# Mutating a minibinder against a bacterial modulator protein

The target is a bacterial modulator protein, or possibly one domain of it.

Target sequence: MSRYQPISCDLYDWLEIAASWQLPVTLTCKDGRQWADKIRTIEAREGVEYLLLHGGERLSLAELATMALNWQGEEKLIRFAPPAPADSQ

Starting binder: SEEERIIEEFLSLVEAVEERGSEESRRRLRELIRKNEEFLMDFSLALLALMRENRGDPELVAALREVVQKIVKYVNAVQNQ

Predicted structure:
């Protein structure tokens, strides 16, 4: 049995936090591309969510693997692991 | 609760600063923020979660977003001094 799993609410909240507070972030994509930027806004269109970065790049949340940021003096690494088949026991 | 008092005082002082701009209101706002910085930042996280949970109510989302924006604005001002 496989299940489609969207990005969890807690992980999405960190994207909103980063955007709202304009935190410097390091984003790593699943294909290894990396960006050091700030998130200008988060867009949702037809069920697909995108990050618009200050540098002008638009990244779908499906491409993201990790986001690193600092919150209140603590380093945070947020993993947007791709959905894996939910058949492990 | 103490948390409700902090939020009410924060919003009241922000209103006073934005309407009148008195140095006394600005000083009191800075003091309140300095004493409660972590709480206000964490409260902004709770507000963002509420906005997500209430996406079907645009008036509520707009009101919550305005509060988040005030927290970010004034906390950043204290942190940058």
């Amino acid at each position: 049995m496989s299940r489609y799993q969207p990005i969890s609410c807690d992980l999405y909240d960190w994207l909103e936090i980063a955007a709202s507070w304009q935190l410097p972030v390091t984003l790593t994509c699943k294909d290894g591309r990396q960006w050091a930027d700030k998130i200008r806004t988060i867009e949702a269109r037809e069920g697909v969510e995108y990050l618009l970065l200050h540098g002008g790049e638009r990244l779908s949340l499906a491409e993201l693997a990790t986001m690193a940021l600092n919150w209140q003096g603590e380093e945070k690494l947020i993993r947007f692991a791709p959905p894996a088949p939910a058949d492990s026991q | 609760s103490e948390e409700e008092r902090i939020i009410e005082e924060f919003l009241s002082l922000v209103e006073a600063v934005e309407e009148r701009g008195s140095e006394e209101s600005r000083r009191r706002l800075r003091e309140l923020i300095r004493k409660n910085e972590e709480f206000l930042m964490d409260f902004s996280l709770a507000l963002l979660a509420l906005m997500r949970e209430n996406r079907g109510d645009p008036e509520l989302v707009a009101a919550l977003r305005e509060v988040v924006q005030k927290i970010v604005k004034y906390v950043n001002a204290v942190q940058n001094q």

All structures and binding changes described here are computed predictions, not measurements.

1. The first round makes V68S and V72K in the binder's third helix. V72 rests against target W21, while V68 has no consistent partner. For this variant, predicted affinity falls sharply relative to the starting design, which is kept. No reliable binding arrangement emerges, plausibly because a charged lysine is a poor substitute for a compact nonpolar group beside tryptophan.

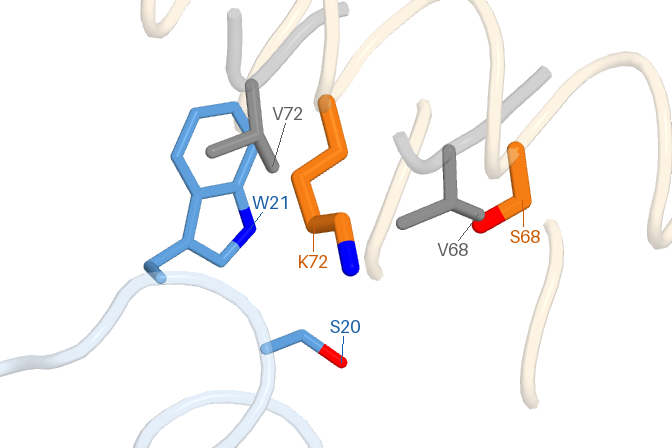
V72K and V68S near target S20 and W21, with old side chains gray, new ones orange and target residues blue. Throughout, dashed lines are the polar contacts of just the one model drawn; only those that persist from model to model count as bonds in the text.

2. L48K changes a second-helix leucine lying against target E16 and I17, and I71P changes a third-helix contact with target W21. With these mutations, predicted binding weakens greatly. The binder's placement becomes uncertain. Proline lacks the backbone hydrogen that helices rely on, and lysine probably suits the target's nonpolar I17 poorly.

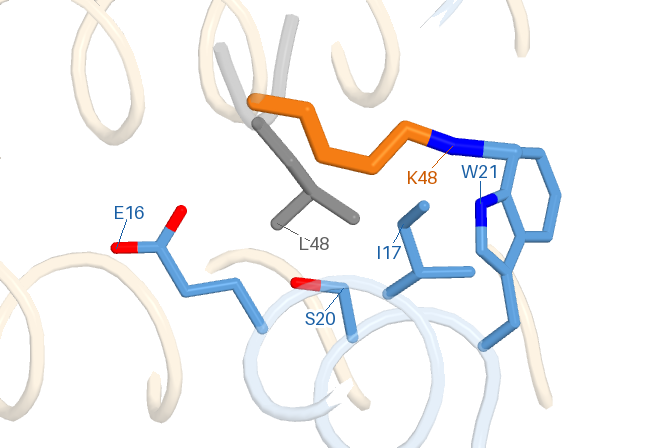
L48K near target E16, I17, S20 and W21.

3. S44Y replaces a serine that touches and hydrogen-bonds to target W21, while L48P replaces the leucine on target E16 and I17. Following these mutations, modelled binding is reduced. No dependable complex is predicted. Tyrosine may crowd the tryptophan, and proline may distort the second helix.

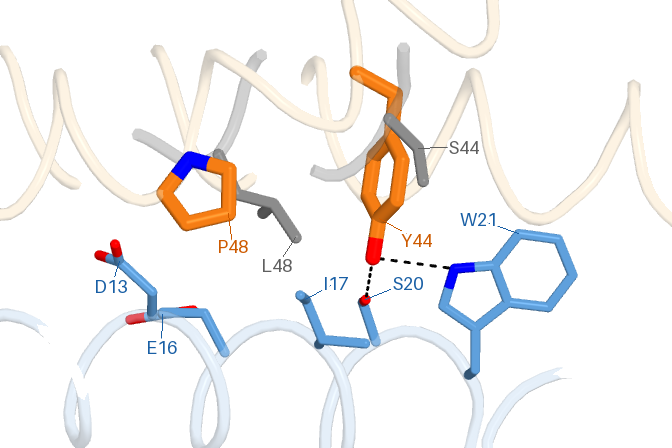
S44Y and L48P near target D13, E16, I17, S20 and W21.

4. D42A replaces an aspartate hydrogen-bonded to target Q72, and V75R a valine against target W21. For this pair, the model expects binding to fall steeply. It cannot place the binder with confidence. Alanine offers no side-chain hydrogen bond, and arginine brings charge into a nonpolar cluster, so either could be responsible.

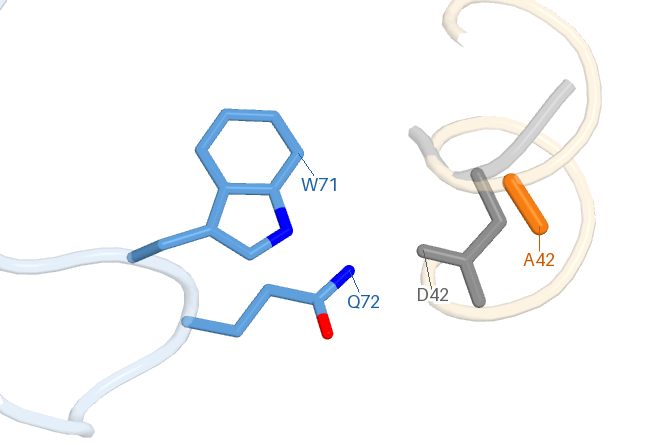
D42A laid onto the earlier design's pose, near target W71 and Q72.

5. E38F and V72M alter residues that touch target Q72 and W21, respectively. For this variant, computed affinity drops far below that of the best design so far. The binding geometry is unresolved. Both replacements are hydrophobic, which suggests that extra nonpolar bulk is not enough without a matching shape.

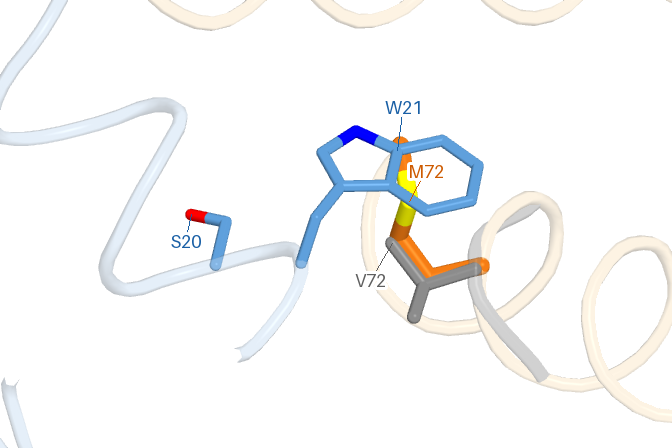
V72M laid onto the earlier design's pose, near target S20 and W21.

6. D42N turns the hydrogen-bond partner of target Q72 into an amide, and V68S changes a valine with no stable target contact. With these mutations, predicted binding weakens, and the starting design remains the best so far. No trustworthy contacts are available to explain this. Asparagine can still hydrogen-bond, so the lost charge or looser packing within the binder may matter.

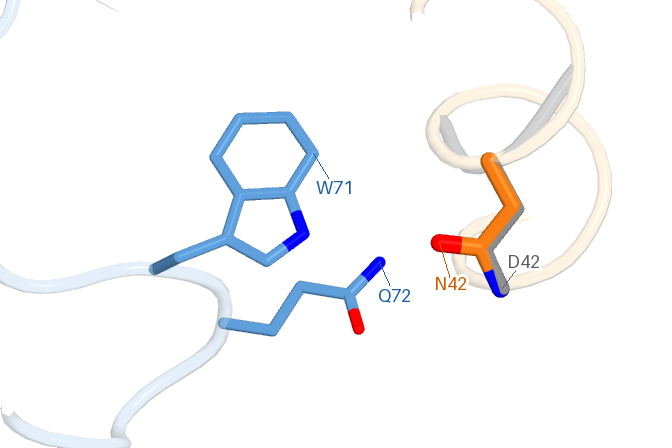
D42N laid onto the earlier design's pose, near target W71 and Q72.

7. L48V shortens the side chain on target E16 and I17, while N76Q lengthens one on target W21. Following these mutations, predicted binding is enhanced, and both are carried forward. The binder shifts: V48 meets target D13 and I17, and Q76 only grazes target W21. Binder M51 reaches target E16, and binder R55 lies against target Y12 and forms a salt bridge with target E49. Binder M41 leaves target W71 and Q72, and binder D42 loses its hydrogen bond. The smaller valine may let the helix settle differently, although neither mutation is tested alone.

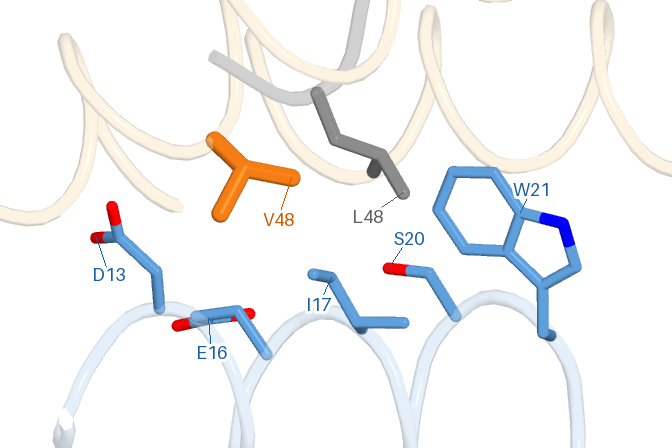
L48V near target D13, E16, I17, S20 and W21.

8. S44E and L45E change neighbours that both touch target W21, with L45 also covering target I17. For this variant, predicted affinity falls far below that of the best design so far. No convincing complex results. The likely cost is stripping water from two carboxylates on a nonpolar patch, close to the target's own acidic residues.

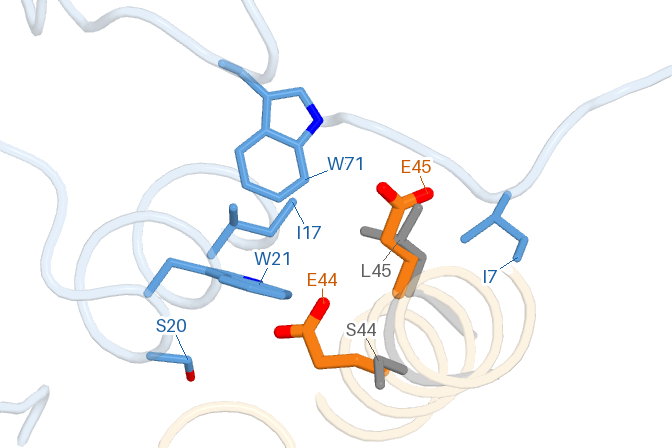
L45E and S44E near target I7, I17, S20, W21 and W71.

9. D42K reverses the charge of a residue currently without a regular partner, and R65W replaces an arginine salt-bridged to target E16. With this pair, modelled binding weakens severely. The binder's position is ill defined. Tryptophan cannot reproduce the charge pairing, which may account for part of the loss.

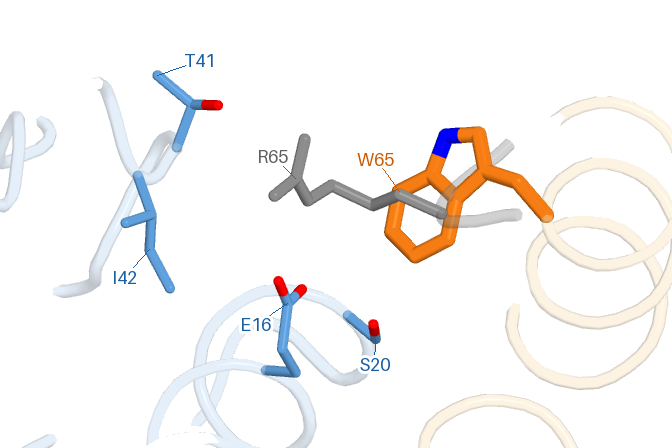
R65W near target E16, S20, T41 and I42.

10. V61E changes a valine that brushes target E16, and V72F enlarges one against target W21. Following these mutations, expected binding is greatly reduced. The interface cannot be modelled reliably. Glutamate may repel target E16, and the phenyl ring may not fit the space that valine fills.

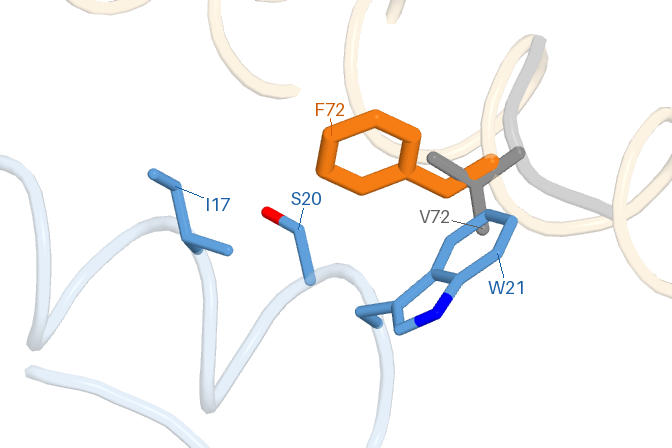
V72F near target I17, S20 and W21.

11. R55M replaces a loop arginine that touches target Y12 and pairs with target E49, while V72L alters the valine on target W21. For these mutations, the model expects binding to fall sharply. No clear placement is found. Methionine cannot keep the salt bridge, and even leucine may be too large at position 72.

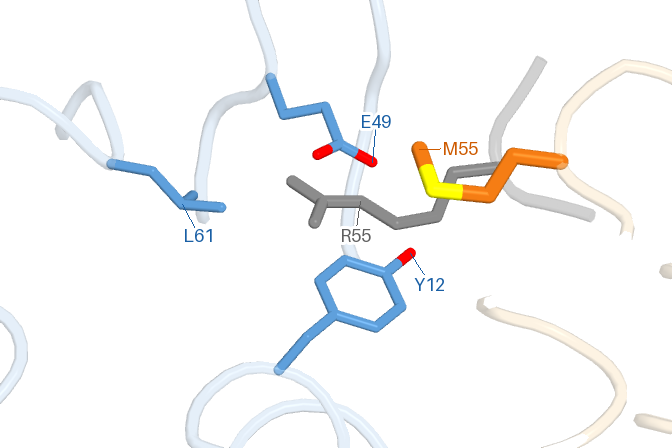
R55M near target Y12, E49 and L61.

12. V48Y and V72F put aromatic rings in place of two valines, the first on target D13 and I17, the second on target W21. For this variant, predicted affinity drops steeply, so the round 7 design stays. The arrangement of the chains is uncertain, perhaps because the rings hold the binder's helices away from the target helix.

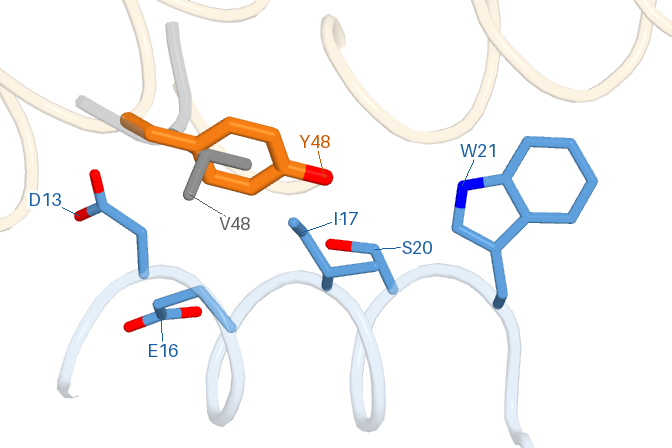
V48Y near target D13, E16, I17, S20 and W21.

13. A49G trims an alanine that skims target D13. R52Y replaces an arginine that touches target Y12 and forms salt bridges with target D10 and D13. With these mutations, predicted binding improves greatly, and both are kept. Y52 rests on target Y12, while G49 remains only marginally in contact. The binder shifts again: its M41 regains target W71 and Q72, and its E38 makes a backbone hydrogen bond with target Q72. Binder R55 loses its partners, and binder Q69 leaves target S20. The repositioning may outweigh the lost salt bridges, but which mutation causes it is unknown.

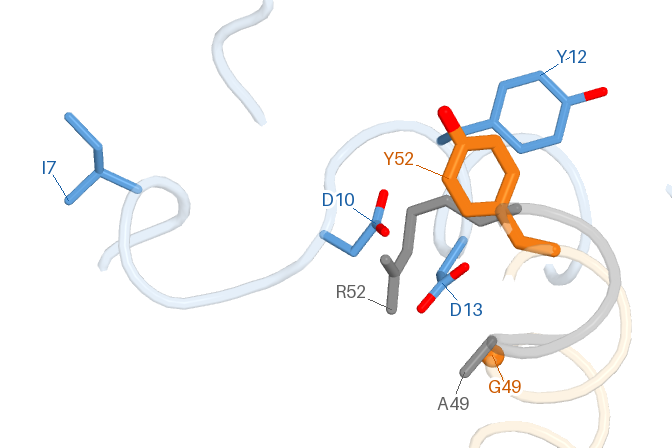
R52Y and A49G near target I7, D10, Y12 and D13.

14. M41I changes a methionine spanning target W21, W71 and Q72, and V72L changes the valine now against target S20 and W21. Following these mutations, computed binding is strongly reduced. No credible interface appears. The branched isoleucine probably lacks methionine's reach, and leucine may again crowd its site.

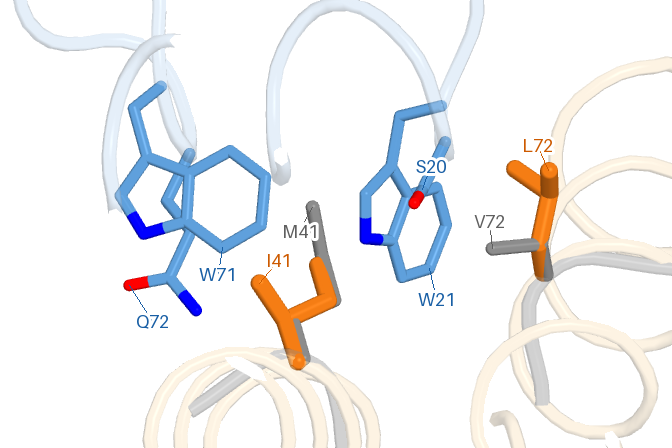
M41I and V72L laid onto the earlier design's pose, near target S20, W21, W71 and Q72.

15. E38K reverses the charge of a residue that touches target Q72 and shares a backbone hydrogen bond with it. Y52R restores arginine where tyrosine lies on target Y12. For this pair, the model expects binding to rise, and both mutations are carried forward. K38 retains the backbone bond, while binder M51 leaves target E16. R52 forms salt bridges with target D10 and D13 and hydrogen-bonds to the backbone of target C9. Charge complementarity is a likely reason, though lysine may contribute too. Evidently the earlier gain can be maintained without tyrosine.

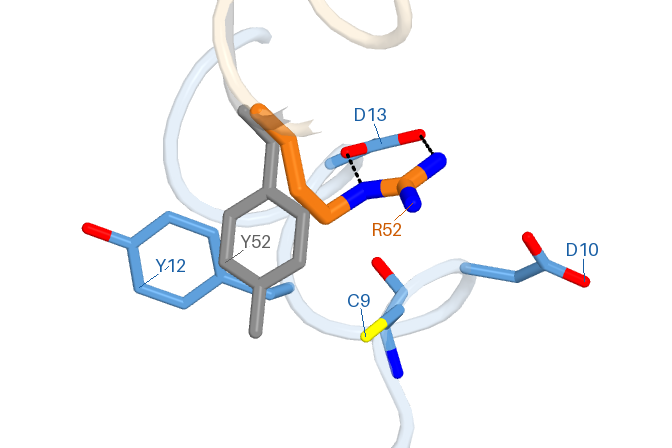
Y52R near target C9, D10, Y12 and D13.

16. V48W enlarges the valine among target D13, E16 and I17, and R52P replaces the arginine engaging target C9, D10 and D13. For this variant, predicted affinity falls far below that of the best design so far. The binder has no well-defined position. Tryptophan probably overfills the site, while proline gives up the salt bridges and may break the helix.

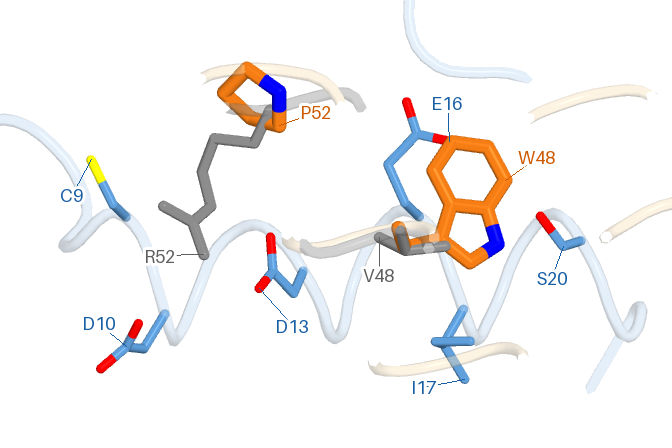
V48W and R52P laid onto the earlier design's pose, near target C9, D10, D13, E16, I17 and S20.

17. S44M replaces the serine hydrogen-bonded to target W21, and R65Q the arginine paired with target E16. With these mutations, modelled binding weakens greatly. M44 touches target W21 and W71 without the hydrogen bond, and Q65 scarcely reaches target E16. Binder K38 and D42 lose their bonds to target Q72, and binder L45 leaves target W14. The added nonpolar contact apparently cannot repay these losses.

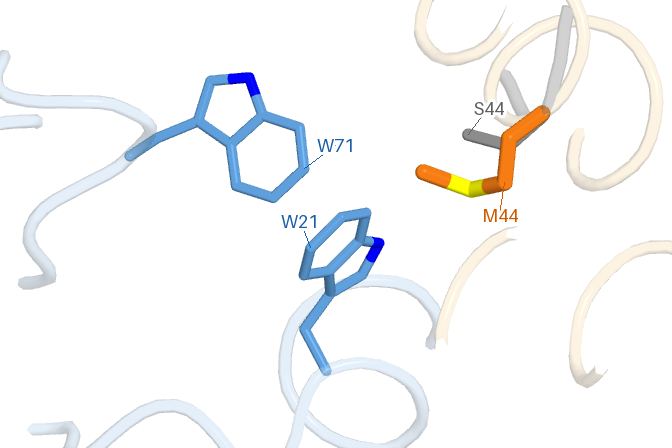
S44M near target W21 and W71, with the old binder laid onto the new pose.

18. R52Q and R65L neutralize two arginines, the first paired with target D10 and D13, the second with target E16. Following these mutations, predicted binding is reduced. Q52 only brushes target Y12, D13 and E16, and L65 has no lasting contact. Binder K38 gains contact with target Q72, and binder D42 a hydrogen bond to target W71, but the missing salt bridges probably count for more.

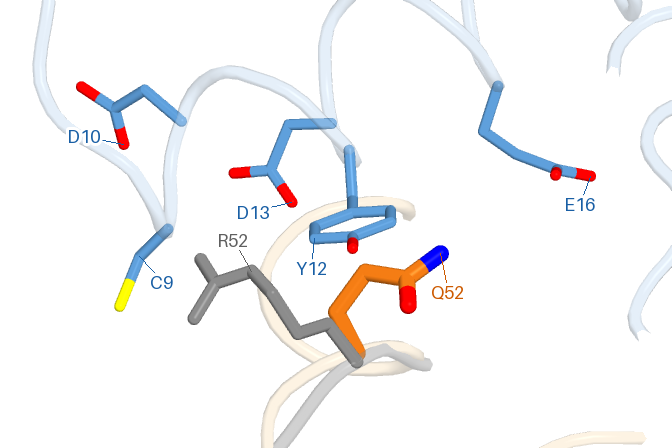
R52Q near target C9, D10, Y12, D13 and E16.

19. M41I changes the methionine across target W21, W71 and Q72, and Q79N shortens a glutamine that just reaches target W21. For this pair, the model expects binding to fall sharply. I41 keeps both tryptophans but misses target Q72, and N79 has no steady partner. The hydrogen bonds to target Q72 disappear, and binder S44 no longer sits against target W21, although binder L45 gains target W71 and binder M51 gains target E16. Methionine's length may help secure the target's Q72 loop.

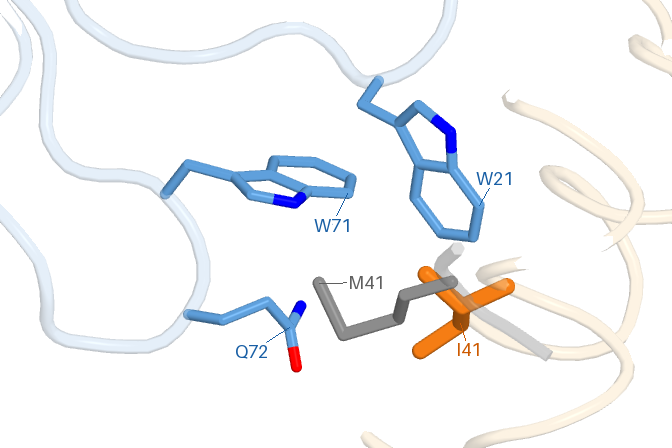
M41I near target W21, W71 and Q72.

The best design overall comes from round 15. It carries E38K, L48V, A49G and N76Q, has a confidently modelled interface, and is predicted to bind far better than the starting design.

Final binder: SEEERIIEEFLSLVEAVEERGSEESRRRLRELIRKNEKFLMDFSLALVGLMRENRGDPELVAALREVVQKIVKYVQAVQNQ

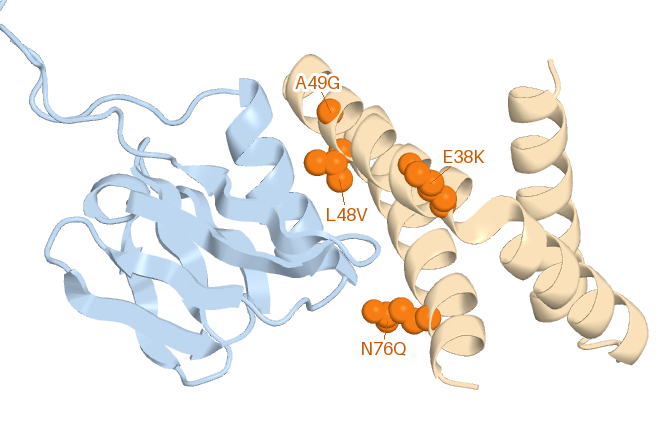
The whole final complex, with the target pale blue, the binder pale orange and side chains that differ from the start as orange spheres.

The predictions favor a binder that surrounds target W21 closely. Binder I71, V72 and V75 supply branched nonpolar side chains, the small S44 adds a hydrogen bond, and Q76 bonds to the tryptophan's backbone. A long, flexible methionine at binder position 41 links this site to target W71 and Q72, with binder K38 and D42 hydrogen-bonding to the latter.

Along the target helix, they favor leucine at binder position 45 over target W14 and I17, and a compact valine at 48, followed in the best design by glycine at 49. Arginines at binder positions 52 and 65 complement the target's acidic D10, D13 and E16.

The predictions disfavor larger side chains at binder positions 44 and 72, aromatic rings at 48, isoleucine at 41, new charges around target W21, prolines in the contacting helices and the removal of both arginines. Because every round changes two residues, these preferences are inferences, firmest where the same pattern recurs with different partner mutations.